Designing an antibody against NAD(P)H-dependent oxidoreductase subunit E

The target, from a Bacillota bacterium, is NAD(P)H-dependent oxidoreductase subunit E, or possibly one domain of it: MAILMVSVCAGTSCHLLGNQAIVDVLENMPPSLQKQVKFGYTSCLGDCGEGPCVTIGDKVLKHASPERVLDMIKEELAAKK

The starting antibody Fv: VH: EVQLVESGGGLVQPGGSLRLSCAASGFTFSSYAMHWVRQAPGKGLEWVGWINPKLGVTDYADSVKGRFTISADTSKNTAYLQMNSLRAEDTAVYYCARFDYALDYWGQGTLVTVSS VL: DIQMTQSPSSLSASVGDRVTITCRASQDINDRLAWYQQKPGKAPKLLIYSADNLESGVPSRFSGSGSGTDFTLTISSLQPEDFATYYCQQTLKIPDTFGQGTKVEIK

Co-folded model of the target and the binder:
């Protein structure tokens, strides 16, 4: 079963808009959920004005929040079965 | 059967460039993170970088950032490591590996020697 | 970046010995730790993932334990094929750093 890949944009605008709160959640999720996710930073691919941006699997989440990131991770993991 | 095969290693002068390939088979290539790891002769393992093959999202170790570029071609089930501005300290066996909870499958490695 | 420190750097042991290798992370990594075995001229082989999960096909004499910052790989009764170098790796977040390795040699 493939691990869900998650990348948090490290661009300056995404940092100012609060990407650290998202990283904090990814680092502190329950181990059973965290085992199914591989995450790191990436360079911003363009639209930092719609940040924070997070890639989850093959999708891009704009205007991300910790809650929206967790919700989308759970949705993507449920879809993988 | 999961297989990873690296190729493209060889002898290159300092300042030169080299492109390594990692041909994958036996699994859905685009679904797994692919990592590059290197090992200098007689030394330990050093993480080099990773790629999300579907999106092309990458990150790199500080020691290679700006000089190395990882890419993938999902139609060919192949990841690439483009190495530019090579230095003697880049001399190593280079492995590609698949990530699933950990690096569960590795290629056999390809040797890169950077020498005058 | 998360630094991984292995102990010892090398050890000598006899067939049948119990061998313990430790790995310490510079920050809390939960259970996100892997152990690899590497023999000369070969690629590393995954032994343990998520601190204590034995990879399929790995002999049961290998076990992992630990959580947070301190982790242990144990070989309960060393066999001739276990003489190799062992590496830990944190897998919590990129960059996925390795320990410096522990060489297990024949006494």
């Amino acid at each position: 079963m493939a691990i869900l890949m998650v990348s948090v944009c490290a661009g300056t605008s995404c940092h100012l808009l609060g990407n650290q709160a998202i990283v904090d959640v990814l680092e502190n999720m329950p181990p059973s959920l965290q085992k199914q996710v591989k995450f790191g930073y990436t360079s911003c691919l363009g639209d930092c004005g719609e940040g924070p941006c997070v890639t989850i699997g093959d999708k891009v989440l704009k205007h991300a929040s910790p809650e929206r990131v967790l919700d989308m991770i759970k949705e993507e993991l449920a879809a993988k079965k | 059967e999961v297989q990873l095969v690296e190729s493209g290693g060889g002898l290159v002068q300092p300042g030169g460039s080299l492109r390594l390939s990692c041909a994958a088979s036996g699994f859905t290539f685009s679904s797994y993170a692919m990592h590059w790891v290197r090992q200098a002769p007689g030394k330990g393992l050093e993480w080099v970088g990773w790629i999300n093959p579907k999106l092309g999202v990458t990150d790199y170790a500080d020691s290679v950032k700006g000089r190395f570029t990882i890419s993938a071609d999902t139609s060919k089930n192949t990841a690439y490591l483009q190495m530019n501005s090579l230095r003697a300290e880049d001399t190593a066996v280079y492995y590609c590996a698949r990530f699933d909870y950990a690096l569960d499958y590795w290629g056999q490695g390809t040797l890169v020697t950077v020498s005058s | 970046d998360i630094q991984m420190t292995q102990s010892p750097s090398s050890l000598s042991a006899s067939v049948g010995d119990r061998v313990t290798i430790t790995c310490r992370a510079s920050q809390d990594i939960n259970d996100r730790l892997a152990w690899y075995q590497q023999k000369p001229g070969k690629a590393p082989k995954l032994l343990i993932y998520s601190a204590d999960n034995l990879e399929s096909g790995v002999p049961s004499r290998f076990s992992g334990s630990g959580s947070g910052t301190d982790f242990t790989l144990t070989i309960s009764s060393l066999q001739p094929e276990d003489f190799a170098t062992y590496y830990c790796q944190q897998t919590l977040k990129i960059p996925d750093t390795f320990g410096q390795g522990t060489k297990v040699e024949i006494k």

Binder residues are marked HC (heavy chain) or LC (light chain), and unmarked residues are the target's. Each chain is numbered sequentially. The HC loops cover A2, I3 and M5 and reach T42, T55 and D58. The LC loops meet helical residues E27, Q34 and K35 and the strand carrying K38 and F39.

All structures and binding effects here are computed, and none is measured. Each candidate is compared with the parent sequence, the best design so far.

1. Problem: HC N52 rests on M5 and hydrogen-bonds to the G57 backbone, while LC L92 lies against Q34 and F39. What do HC N52Y and LC L92Y do together? Solution: The candidate is predicted to bind far worse, with no reliable pose. The rings may crowd the interface, but neither can be blamed separately.

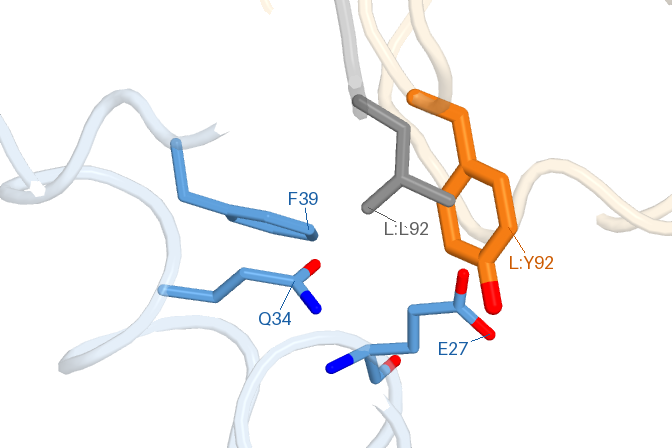
LC L92Y is overlaid on the parent pose near E27, Q34 and F39, with the old side chain gray, the new one orange and target residues blue. Dashes in these pictures mark polar contacts in a single prediction; some don't hold up in repeat predictions, and the text doesn't count them.

2. Problem: What does HC N52W do alone, at that same contact with M5 and G57? Solution: Binding is predicted to be weaker. The pose is uncertain, but tryptophan probably cannot reproduce the compact hydrogen bonding of asparagine.

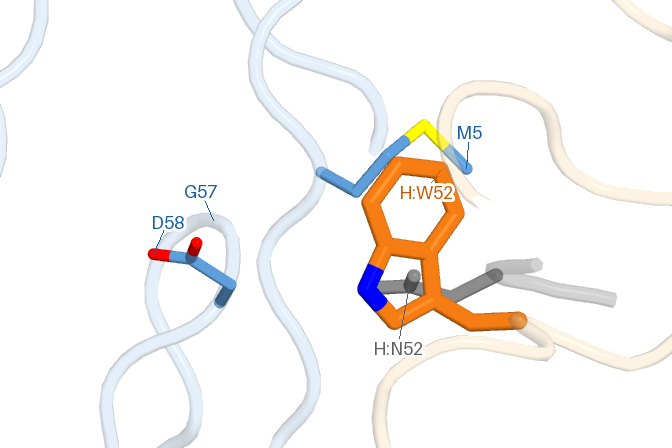
HC N52W is shown with M5, G57 and D58.

3. Problem: LC N30 hydrogen-bonds to Q34. How does LC N30Y fare? Solution: This replacement is predicted to be very damaging. No dependable structure emerges, though tyrosine plausibly holds its polar group too far out to substitute for the amide.

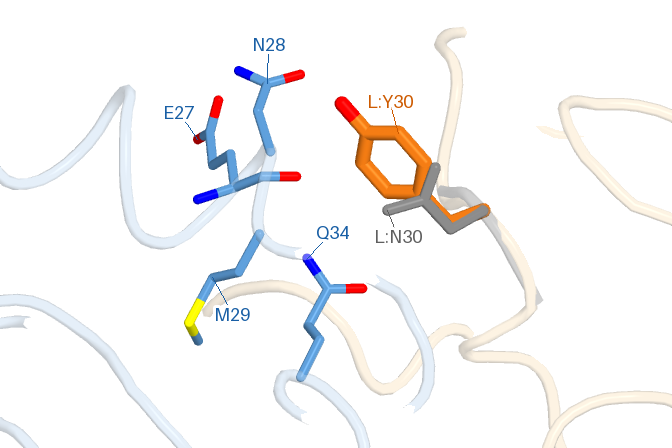
LC N30Y is overlaid on the parent pose near E27, N28, M29 and Q34.

4. Problem: LC L92I swaps the leucine against Q34 and F39 for its isomer. What follows? Solution: The candidate is predicted to bind much more weakly and cannot be placed confidently. Isoleucine branches closer to the backbone, suggesting that shape matters here beyond hydrophobicity.

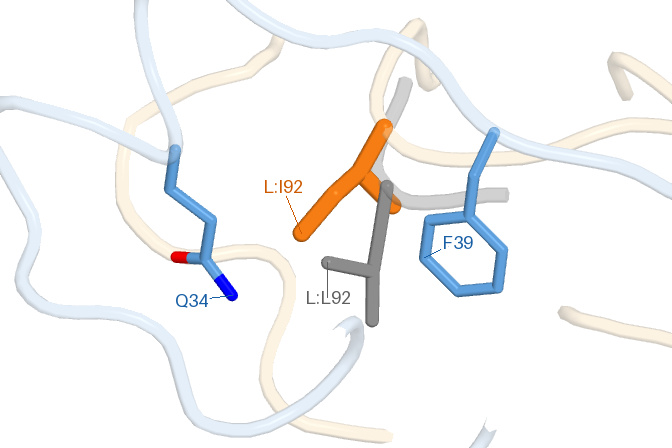
LC L92I is shown with Q34 and F39.

5. Problem: HC A33 sits against M5. What is the effect of HC A33N? Solution: It is predicted to be advantageous and enters the parent sequence. The asparagine only grazes M5, but hydrogen bonds appear from HC N52 to D58 and from HC D100 to the A2 backbone. The benefit may be indirect, through a resettling of neighboring loops.

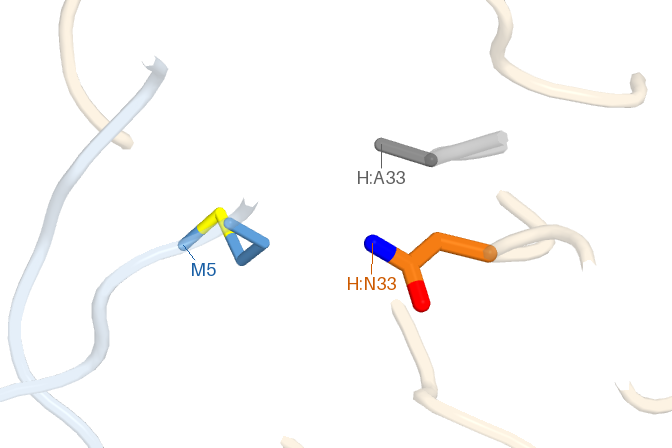
HC A33N is shown with M5.

6. Problem: LC T91 hydrogen-bonds through its backbone to K38. What does LC T91D bring? Solution: The candidate is predicted to bind better and becomes the parent sequence. The backbone bond persists. HC Y101 takes over contact with A2 from HC Y32, and HC D100 loses its bond there. A negative charge near K38 is a plausible source of the gain.

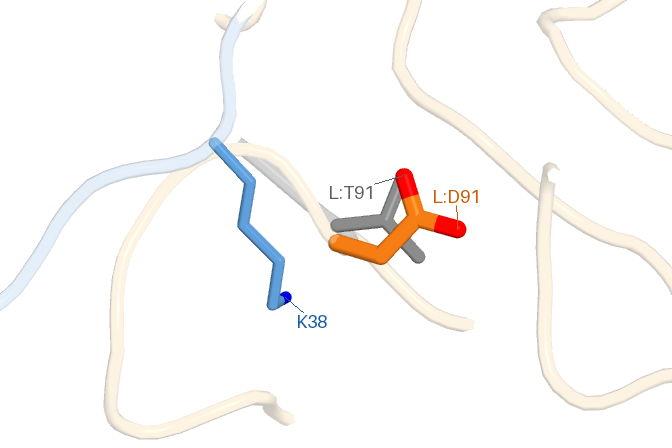
LC T91D is shown with K38.

7. Problem: HC N52 now hydrogen-bonds to D58, while LC I94 touches K38 and G40 and pairs backbones with F39. What about HC N52K with LC I94F? Solution: The pair is predicted to bind worse. Yet the lysine forms a salt bridge with D58, and the phenylalanine keeps the old contacts and reaches M5, as do HC N33 and HC F99. These added contacts do not explain the loss.

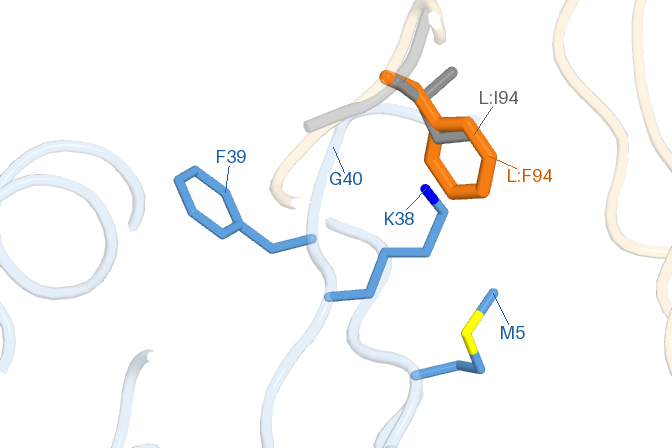
LC I94F is shown with M5, K38, F39 and G40.

8. Problem: LC N30 hydrogen-bonds to Q34 and the P31 backbone. LC R32 touches I3 and bonds to the V37 backbone, close to the similarly charged K38. How do LC N30M and LC R32D perform? Solution: Much weaker binding is predicted, without a trustworthy pose. Losing the hydrogen-bond donors may cost more than relieving the repulsion saves, though the two effects cannot be separated.

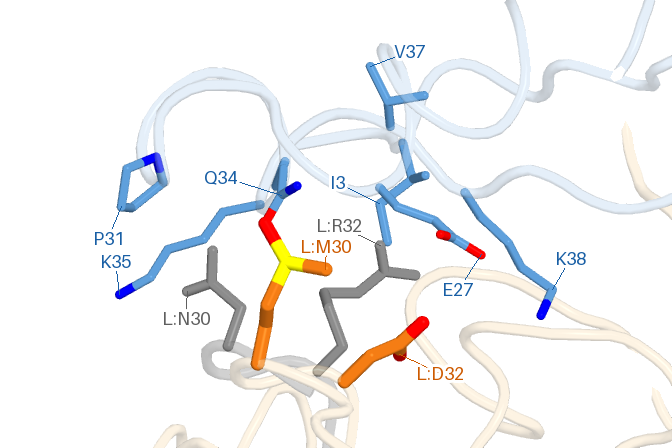
LC N30M and LC R32D are shown with I3, P31, Q34, V37 and K38.

9. Problem: HC V57 leans on T42. What happens with HC V57K? Solution: The candidate is predicted to bind far worse, and its placement is unresolved. A long, charged side chain probably fits poorly where a compact nonpolar one sits.

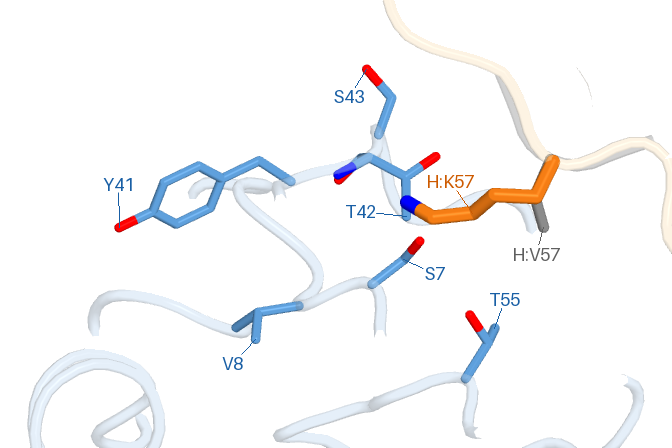
HC V57K is overlaid on the parent pose near S7, Y41, T42 and T55.

10. Problem: HC N52D turns the amide that bonds to D58 into a carboxylate. How does binding respond? Solution: The replacement is predicted to be highly damaging. There is no secure pose to inspect, but size hardly changes, so repulsion from D58 and loss of a hydrogen-bond donor are likely causes.

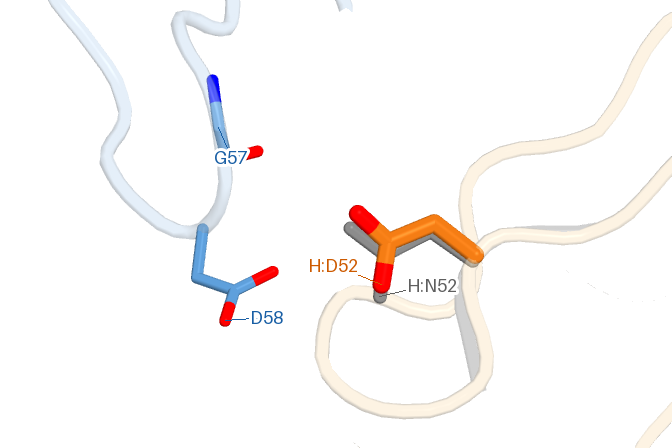
HC N52D is overlaid on the parent pose near G57 and D58.

11. Problem: LC K93 forms a salt bridge with E27 and lies along F39. What comes of LC K93Y? Solution: Predicted binding falls sharply, leaving the arrangement uncertain. Tyrosine could in principle contact F39, but it lacks the charge to pair with E27, which may account for the drop.

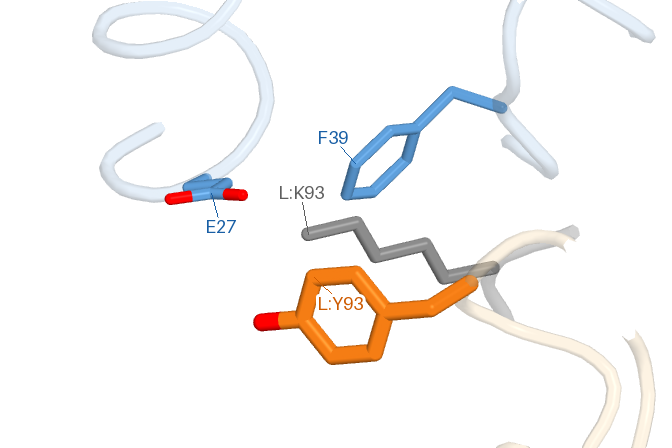
LC K93Y is overlaid on the parent pose near E27 and F39.

12. Problem: HC F99 contacts I3 and K38, and HC Y101 contacts A2 and I3. What do HC F99Y and HC Y101D do together? Solution: The candidate is predicted to bind more tightly, and both replacements are carried forward. HC Y99 keeps both contacts, while HC D101 touches I3 and hydrogen-bonds to its backbone. LC N30 gains packing against Q34 and a hydrogen bond to K35, and the LC D31 contact with K35 becomes a salt bridge. This richer polar network may explain the gain, which cannot be assigned to either replacement alone.

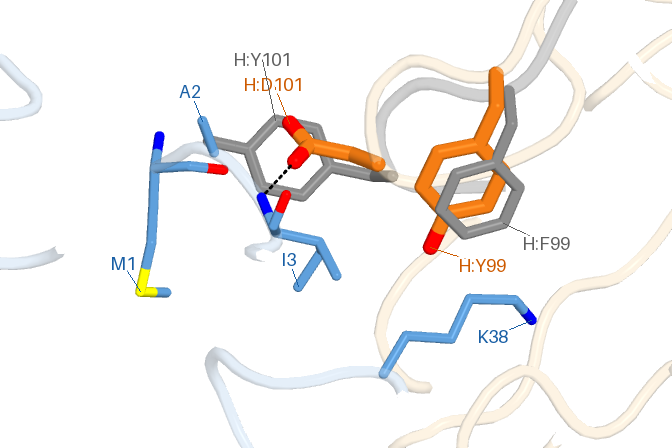
HC F99Y and HC Y101D are shown with M1, A2, I3 and K38.

13. Problem: LC R32 now lies against I3, Q34 and K35 and bonds to the Q34 and V37 backbones. LC D91 holds K38 by both a backbone hydrogen bond and a salt bridge. How do LC R32K and LC D91Q compare? Solution: Together they are predicted to be damaging. The lysine touches K35 and bonds to the K35 and V37 backbones, but leaves I3 and Q34. The glutamine retains only the backbone bond, and LC N30 loses its newest contacts. Reduced packing, the missing salt bridge or both could be responsible.

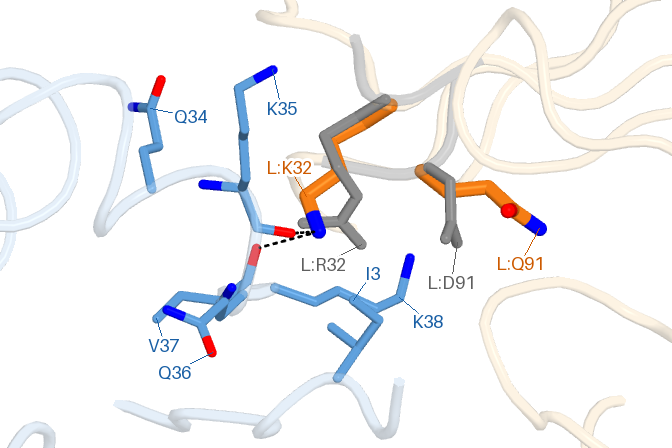
LC R32K and LC D91Q are shown with I3, Q34, K35, V37 and K38.

14. Problem: HC V57M offers a longer nonpolar side chain at the T42 contact. What results? Solution: The candidate is predicted to bind far more weakly. Methionine reaches T42, L45 and T55, and LC D31 gains packing against K35. However, HC L55 leaves V60, and LC N30 loses its Q34 packing and K35 bond. The extra length may shift the whole binder.

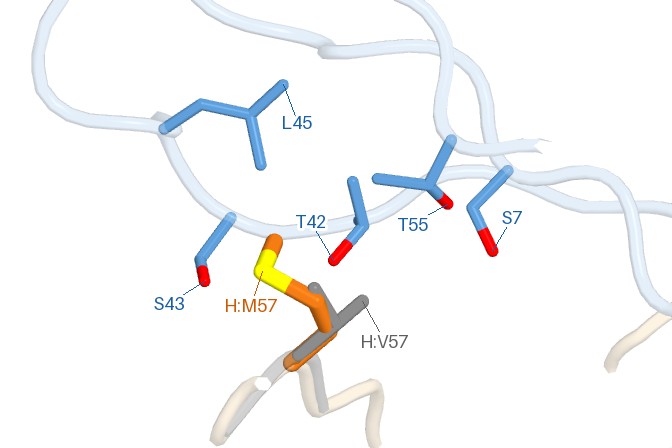
HC V57M is shown with T42, L45 and T55.

15. Problem: HC L55 covers T55, D58 and V60, while LC N30 hydrogen-bonds to Q34, K35 and the P31 backbone. What about HC L55V with LC N30E? Solution: Far worse binding is predicted, with no convincing pose. Valine may be too short, and glutamate cannot donate a hydrogen bond to the P31 backbone. Either could drive the loss.

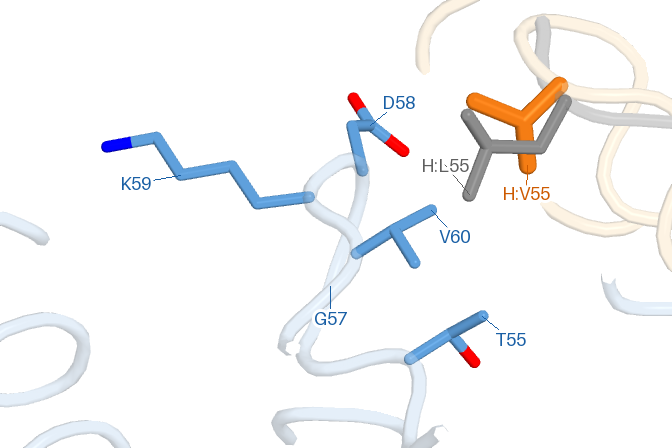
HC L55V is overlaid on the parent pose near T55, D58 and V60.

16. Problem: How does LC N30F behave at that same junction of P31, Q34 and K35? Solution: It is predicted to be severely damaging. The ring touches all three but hydrogen-bonds to none. LC D31 loses its salt bridge, HC Y99 leaves K38, and HC D101 moves its bond from the I3 backbone to that of A2. Nonpolar contact apparently cannot replace the amide's bonds.

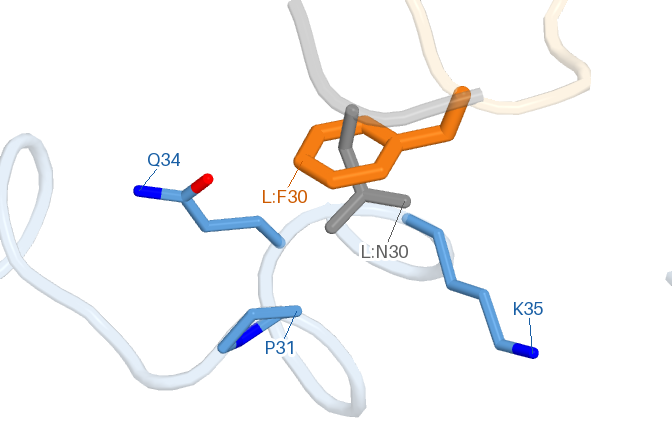
LC N30F is shown with P31, Q34 and K35.

17. Problem: LC D31 forms a salt bridge with K35. What does LC D31V change? Solution: The replacement is predicted to be tolerated, with binding about the same, and the parent sequence stays. Valine scarcely reaches K35, and LC N30 loses its bond to that lysine. These K35 interactions may contribute little overall, perhaps because water competes for them.

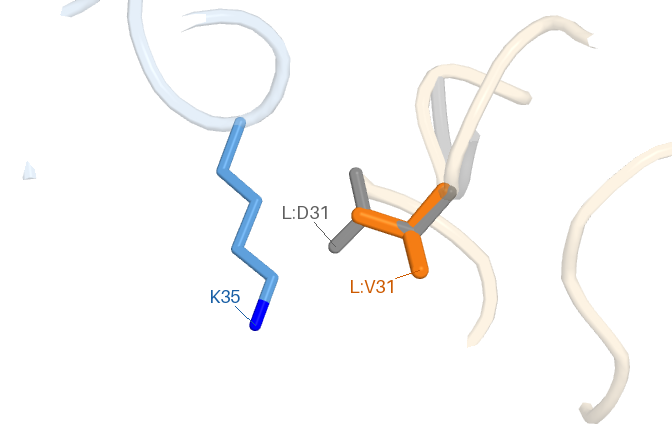
LC D31V is shown with K35.

The best design is candidate 12, which carries HC A33N, HC F99Y, HC Y101D and LC T91D and is predicted to bind far better than the start: VH: EVQLVESGGGLVQPGGSLRLSCAASGFTFSSYNMHWVRQAPGKGLEWVGWINPKLGVTDYADSVKGRFTISADTSKNTAYLQMNSLRAEDTAVYYCARYDDALDYWGQGTLVTVSS VL: DIQMTQSPSSLSASVGDRVTITCRASQDINDRLAWYQQKPGKAPKLLIYSADNLESGVPSRFSGSGSGTDFTLTISSLQPEDFATYYCQQDLKIPDTFGQGTKVEIK

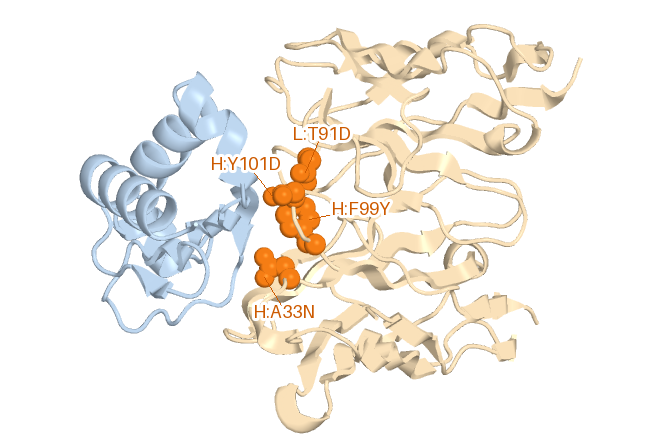
The final complex shows the target in pale blue and the binder in pale orange, with side chains that differ from the start as orange spheres.

What does this target want from a binder? Around K38, the predictions favor acidic side chains, with LC D91 joining LC D96. Beside them, LC L92 and LC I94 pair backbones with F39, and the positive LC K93 meets E27. From P31 to V37, the preferred partners donate hydrogen bonds: a small amide at LC 30 and probably arginine at LC 32. The charge at LC 31 appears dispensable.

On the HC side, the predictions favor asparagine at HC 33 and, as a pair, HC Y99 and HC D101 against I3. Near G57 and D58 they favor a neutral amide at HC 52, and against T42 a compact valine at HC 57. HC W50 on M5, HC K54 with D58 and HC L55 across T55 and V60 also support the modelled interface, though none is varied alone.

The predictions argue against rings at LC 30, bulk or negative charge at HC 52, longer side chains at HC 57, isoleucine at LC 92 and tyrosine at LC 93. Extra contacts alone are a poor guide, since several candidates gain them and are still predicted to bind worse.